Scientist: This site on protein phosphatase 1L, from Bilateria, sets aromatic side chains and a strand's backbone beside positively charged arginines. How does a binder suit a surface that is both greasy and polar? We start from a 68-residue minibinder.

Target: MRDRDTWELIDENSCVYAIKGRRPKMEDRFSVTKDKESGISLYGIFDGHGGEFAAEFVEKHLFKELLKKLQAAVQDKSKEENLTKEFVRLLTNEILDVDMELLVKVKAAKNVAGTTALVAIVYKNLLIVANVGDSRGVICDSKGNTVPLSFDHKPDQLKERRRIRDAGGFIAYNGVWRVAGILATSRALGDFPLKDRNLVIARPDILTFDLSDLKPKFMILATDGLWDTFNNEDAVAFIKDTYEKDPYKGARSLVLQAFKNGSMDNVTVLVVTFPCSELS

Starting binder: GEKEYIVKLEDGTYLKIIVKPSKNKDGDFIYIVTSQNLKTGKKYPIVIFYEVDFKKVSPELLASDLLQ

Backbone model:
Amino acid sequence: MRDRDTWELIDENSCVYAIKGRRPKMEDRFSVTKDKESGISLYGIFDGHGGEFAAEFVEKHLFKELLKKLQAAVQDKSKEENLTKEFVRLLTNEILDVDMELLVKVKAAKNVAGTTALVAIVYKNLLIVANVGDSRGVICDSKGNTVPLSFDHKPDQLKERRRIRDAGGFIAYNGVWRVAGILATSRALGDFPLKDRNLVIARPDILTFDLSDLKPKFMILATDGLWDTFNNEDAVAFIKDTYEKDPYKGARSLVLQAFKNGSMDNVTVLVVTFPCSELS
Amino acid sequence: GEKEYIVKLEDGTYLKIIVKPSKNKDGDFIYIVTSQNLKTGKKYPIVIFYEVDFKKVSPELLASDLLQ
Repeated sequence: MRDRDTWELIDENSCVYAIKGRRPKMEDRFSVTKDKESGISLYGIFDGHGGEFAAEFVEKHLFKELLKKLQAAVQDKSKEENLTKEFVRLLTNEILDVDMELLVKVKAAKNVAGTTALVAIVYKNLLIVANVGDSRGVICDSKGNTVPLSFDHKPDQLKERRRIRDAGGFIAYNGVWRVAGILATSRALGDFPLKDRNLVIARPDILTFDLSDLKPKFMILATDGLWDTFNNEDAVAFIKDTYEKDPYKGARSLVLQAFKNGSMDNVTVLVVTFPCSELS
Repeated sequence: GEKEYIVKLEDGTYLKIIVKPSKNKDGDFIYIVTSQNLKTGKKYPIVIFYEVDFKKVSPELLASDLLQ
């Protein structure tokens, strides 16, 4: 079996490009699912820690069940009036269910693996972004403005550190803030030792967007291997100036630039372009 | 004020721990913890706690490899 340093996925309007970078192992995972019959698109990135098992499990299981439930919701007439709320509910519950399934397996194996999850649903004019952890999404609107799609879960953020303290835990800084001196993200799937102490949770924060209002040019979903070396505006500007309609060149170039800028992590970038009636 | 502790490690050597009260840029009370192995002279990276968190920190945690 060949050693791999790069991974990619290419389709009509999206691309994932990922590198192992300066790490000895690749623990980032990603998934893209586009269902042409329903019009539902799912995009996900998963930043694994403590081994690859957790990110791999989530990559393999999350979208399979989620897509079925979203398809059923689209066909259910009683859900038509507030499909956004139903999608948010289904996405939240599926992330929590996958975490429970993961925890059963990793506890049995005494495997301490965990993973972030950043997931986007695109359906008609609806964009829903769920975040667990310190991966991040941003979007470029029609005017070229940078709009955040998510906010990182860091232990010293006020809401997170209050939750950790209320659960009987603490945070400590050693290069970065860490839950119980251990984990640099305050939310993740897996991580059974910290999960058993209720110090790390898998409950996502979710933002929703109306694409008919945003009229976006593209969005970027990436693991912290990118964000350690780019702020939101710089990442958007990098793609906007040269690669706006070419998600492969955009994703690849941004990953390679993060490496050149000194990123010490796995780097995964997913770029999605949006059709525009005015510009296509 | 600043406080100093000497903790015996499992290998029989001693760790000198200095705990300095301070404030961060937002005005929150913090403790800055530095440590040094007295046999080898090795100095460990600093560790920072918020005051409310530090009250939950045991002597074993301060001496543990988790802080290093």

Colleague: We can compare candidates with the best design so far, the baseline. Every structure and effect on binding here comes from prediction, with no laboratory measurement behind it.

Scientist: The binder's Leu61 rests against the target's Phe170. Does phenylalanine in place of Leu61 reduce the predicted hold?

Colleague: Yes, it does. No reliable bound arrangement emerges, so I can only infer that the ring is too bulky there.

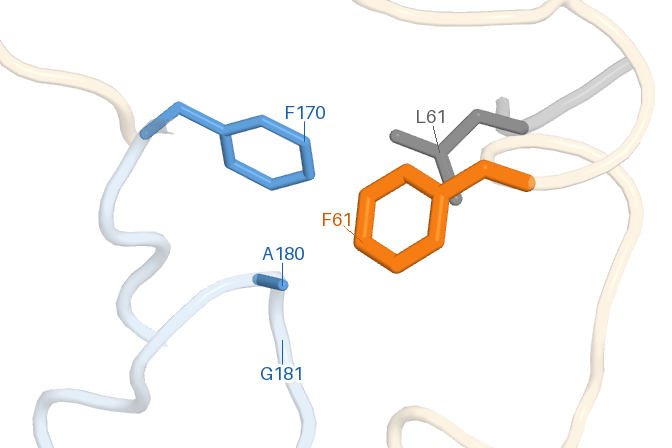
Phenylalanine (orange) in place of Leu61 (gray), with the target's Phe170, Ala180 and Gly181 in blue. Dashes in these pictures mark polar contacts in a single prediction; the description keeps to bonds found in a majority of the models.

Scientist: The binder's Ile48 touches the target's Tyr173, and their backbones share a hydrogen bond. Would lysine in place of Ile48, with isoleucine in place of Leu61, improve on the baseline?

Colleague: No, a predicted setback, with no dependable placement. Either mutation might disturb nonpolar packing, but their effects cannot be separated.

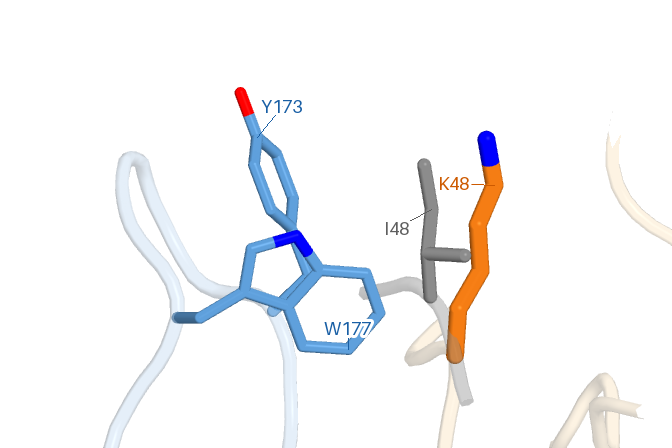
Lysine in place of Ile48, with the target's Tyr173 and Trp177.

Scientist: The binder's Tyr50 lies against the target's Arg161, Ile171 and Trp177. Is threonine in place of Tyr50 predicted to be an improvement?

Colleague: No, a large step backward, leaving the binder's position uncertain. Threonine is probably too small to span those residues.

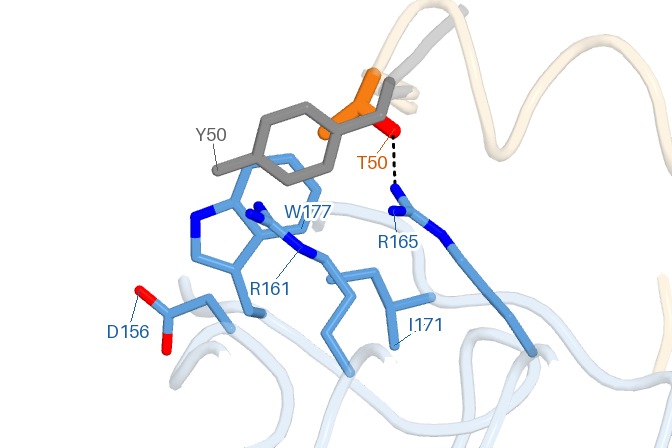
Threonine in place of Tyr50, with the target's Asp156, Arg161, Arg165, Ile171 and Trp177.

Scientist: The binder's Phe49 contacts the target's Phe170 and Ala172, while its loop residue Gln68 has no steady partner. Does tyrosine in place of Phe49, with phenylalanine in place of Gln68, loosen the modelled grip?

Colleague: Yes, it loosens, and the new contacts are uncertain. Burying a hydroxyl may be costly, though either mutation could be responsible.

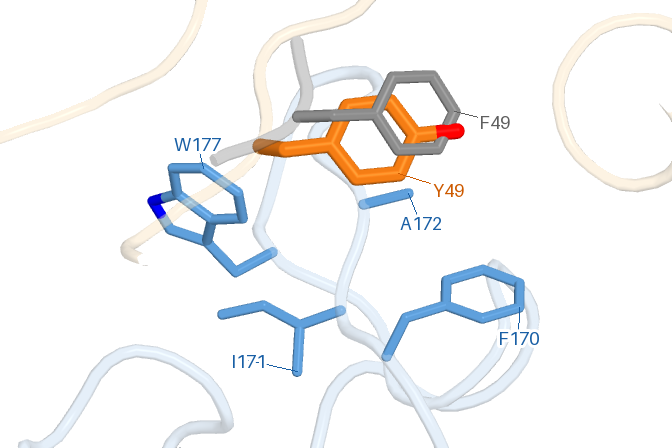
Tyrosine in place of Phe49, with the target's Phe170, Ile171, Ala172 and Trp177.

Scientist: Asp53, in the binder's first helix, forms a salt bridge with the target's Arg165 and touches its Phe170. Would phenylalanine in place of Asp53 give a better candidate?

Colleague: No, a major predicted setback, without a trustworthy complex. Presumably an extra ring cannot repay the lost charge pairing.

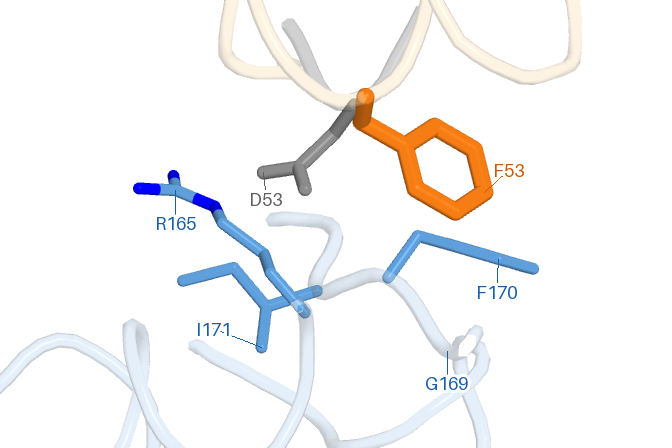
Phenylalanine in place of Asp53, overlaid on the baseline's pose, with the target's Arg165, Gly169, Phe170 and Ile171.

Scientist: Back at the binder's ring beside the target's Ile171 and Trp177, is isoleucine in place of Tyr50 expected to help?

Colleague: No, it ranks far lower, with no clear docking. As with threonine, a short branched side chain seems a poor substitute for a broad ring, even when it is nonpolar.

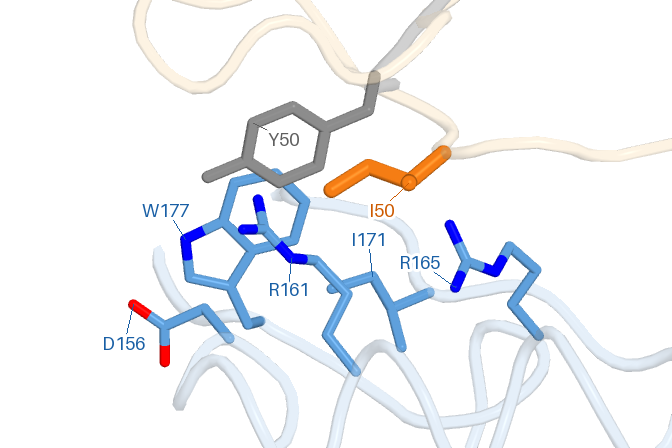
Isoleucine in place of Tyr50, with the target's Asp156, Arg161, Arg165, Ile171 and Trp177.

Scientist: On that same binder strand, facing the target's Tyr173 and Trp177, does valine in place of Ile48, with phenylalanine in place of Tyr50, weaken predicted binding?

Colleague: Yes, and the arrangement is again doubtful. The missing hydroxyl or valine's smaller size could matter; this candidate isolates neither.

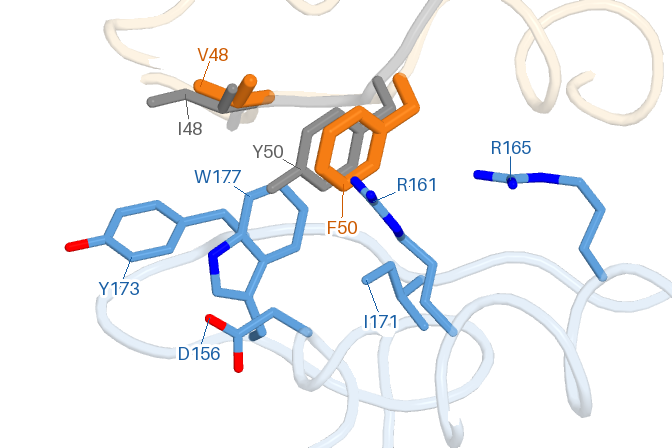
Phenylalanine in place of Tyr50 and valine in place of Ile48, with the target's Asp156, Arg161, Ile171, Tyr173 and Trp177.

Scientist: Would threonine in place of Asp53, the partner of the target's Arg165, improve our binder?

Colleague: No, the prediction is much worse, with no credible fit. Both a small polar residue and a large aromatic one fare badly here, suggesting that the negative charge matters.

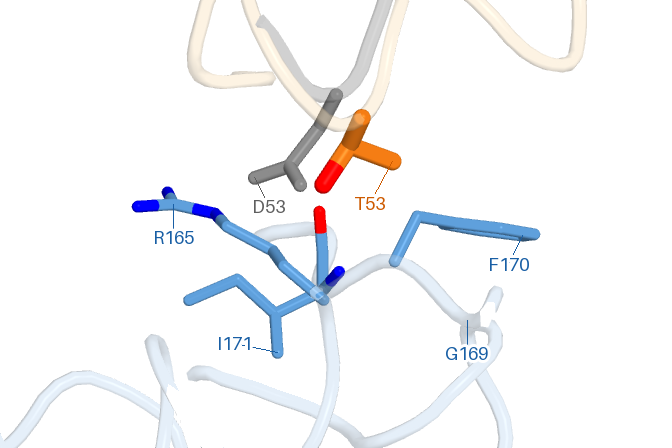
Threonine in place of Asp53, overlaid on the baseline's pose, with the target's Arg165, Gly169, Phe170 and Ile171.

Scientist: The binder's Lys56 hydrogen-bonds to the target's backbone at Arg165 and Gly169. Is glutamate in place of Lys56 a predicted gain?

Colleague: No, a long step backward, and the contacts are unresolved. Lysine can donate hydrogen bonds to carbonyl oxygens, whereas glutamate would likely repel them.

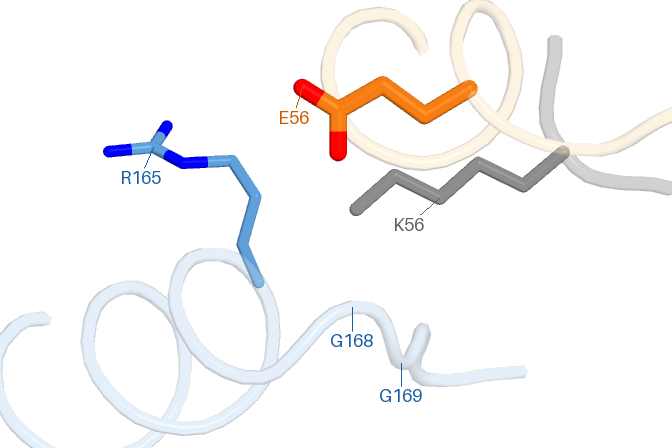
Glutamate in place of Lys56, with the target's Arg165, Gly168 and Gly169.

Scientist: Does leucine in place of Ile48, against the target's Tyr173, reduce the computed hold?

Colleague: Yes, sharply, and there are no reliable contacts to explain it. Isoleucine branches nearer the backbone, which may suit this strand and its packing.

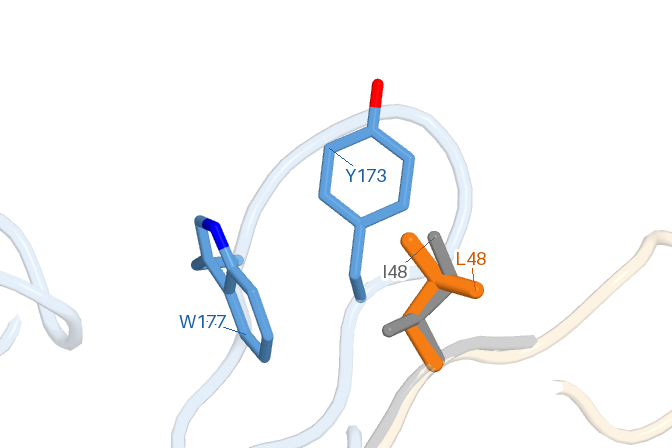
Leucine in place of Ile48, overlaid on the baseline's pose, with the target's Tyr173 and Trp177.

Scientist: Asp65, in the binder's second helix, makes no consistent target contact. Would isoleucine in place of Asp65 improve on the baseline, still our starting design?

Colleague: Yes, a large predicted improvement, and this becomes the baseline. Ile65 settles against the target's Phe170, and the binder's Tyr50 gains a hydrogen bond to the target's Asp156. A hydrocarbon side chain probably suits the Phe170 ring better than a carboxylate that needs water.

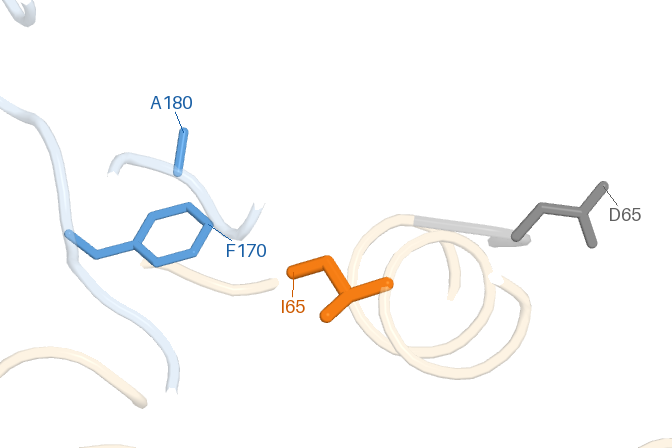
Isoleucine in place of Asp65, with the old binder overlaid on the new pose beside the target's Phe170 and Ala180.

Scientist: The binder's Ile48 now touches the target's Trp177 as well as Tyr173, and Lys56 keeps its bonds to the target's backbone. Is methionine in place of Ile48, with serine in place of Lys56, predicted to do better?

Colleague: No, far worse, so both are dropped. Met48 keeps the backbone bond and packing with Tyr173 but loses Trp177. Ser56 has no steady partner, and Tyr50 loses its bond to Asp156. Serine is probably too short, though either mutation may contribute.

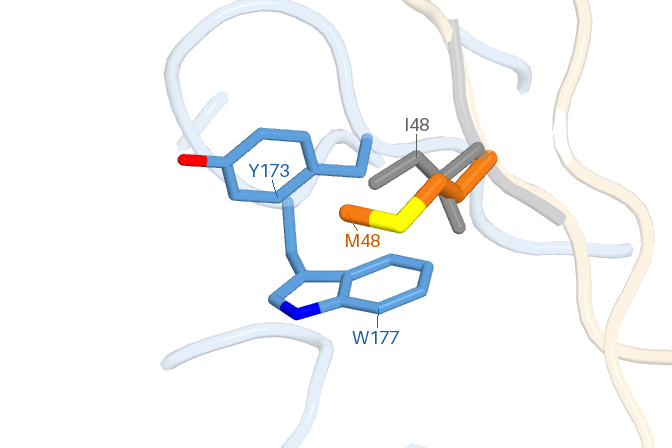
Methionine in place of Ile48, with the target's Tyr173 and Trp177.

Scientist: Does leucine in place of Phe49, which meets the target's Phe170 and Ala172, weaken the expected hold?

Colleague: No, the predicted hold becomes firmer, and leucine joins the baseline. Leu49 touches Ala172 but not Phe170 here, while the binder's Ile65 gains a backbone hydrogen bond to the target's Asn174. The smaller side chain may let the second helix settle closer.

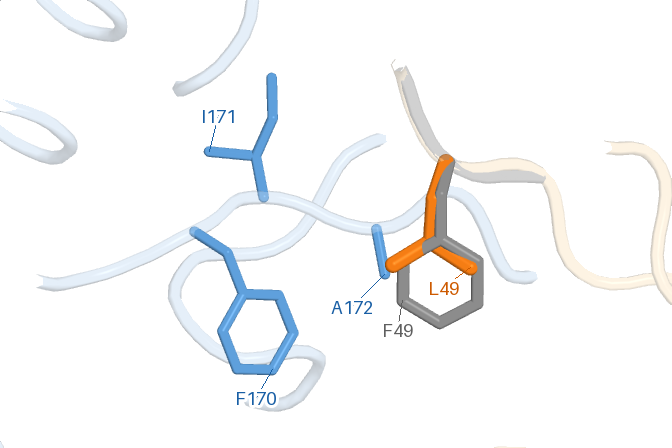
Leucine in place of Phe49, with the target's Phe170, Ile171 and Ala172.

Scientist: The binder's Asp28, on a strand, only grazes the target's Arg161, and its helical Leu66 lacks a steady contact. Would glutamate in place of Asp28, with isoleucine in place of Leu66, be an advance?

Colleague: Yes, a predicted improvement, and both are kept. Glu28 forms a salt bridge with Arg161, and Ile66 brushes the target's Asn174. Ile65 adds contact with the target's Ala172, while Lys56 loses its bond to the Arg165 backbone. Glutamate's longer reach plausibly helps, but neither mutation appears alone.

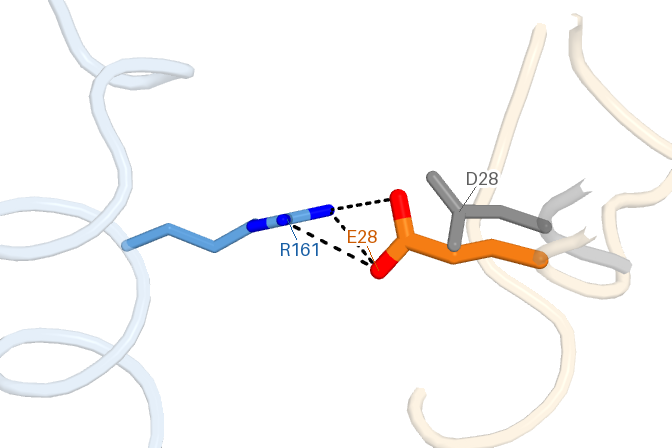
Glutamate in place of Asp28, with the target's Arg161.

Scientist: Which design ranks best overall?

Colleague: The one carrying Glu28, Leu49, Ile65 and Ile66. It ranks far above the start, and its interface is confidently predicted.

Final binder: GEKEYIVKLEDGTYLKIIVKPSKNKDGEFIYIVTSQNLKTGKKYPIVILYEVDFKKVSPELLASIILQ

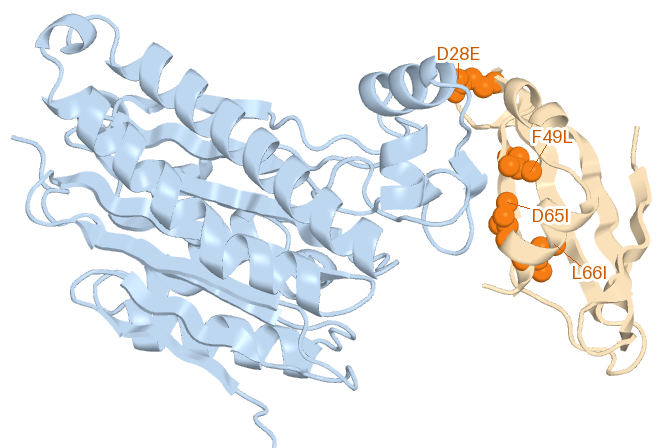
The final complex, with the target pale blue, the binder pale orange and side chains that differ from the start as orange spheres.

Scientist: What does this target want from a binder?

Colleague: The predictions favor nonpolar cover for the target's Phe170. In the final complex, that comes from the binder's Val57, Leu61, Ile65 and Leu49, which does reach the ring there. Along the binder's strand, they favor isoleucine at 48, paired with the target's Tyr173, and tyrosine at 50, spanning its Arg161, Ile171 and Trp177.

Around this core, they favor acids that reach the target's arginines, Asp53 for Arg165 and probably Glu28 for Arg161, plus Lys56 as a donor to the target's Gly169 backbone. They argue against small branched residues at binder position 50, removing the charge at 53, reversing it at 56, placing phenylalanine at 61, and treating leucine as interchangeable with isoleucine at 48.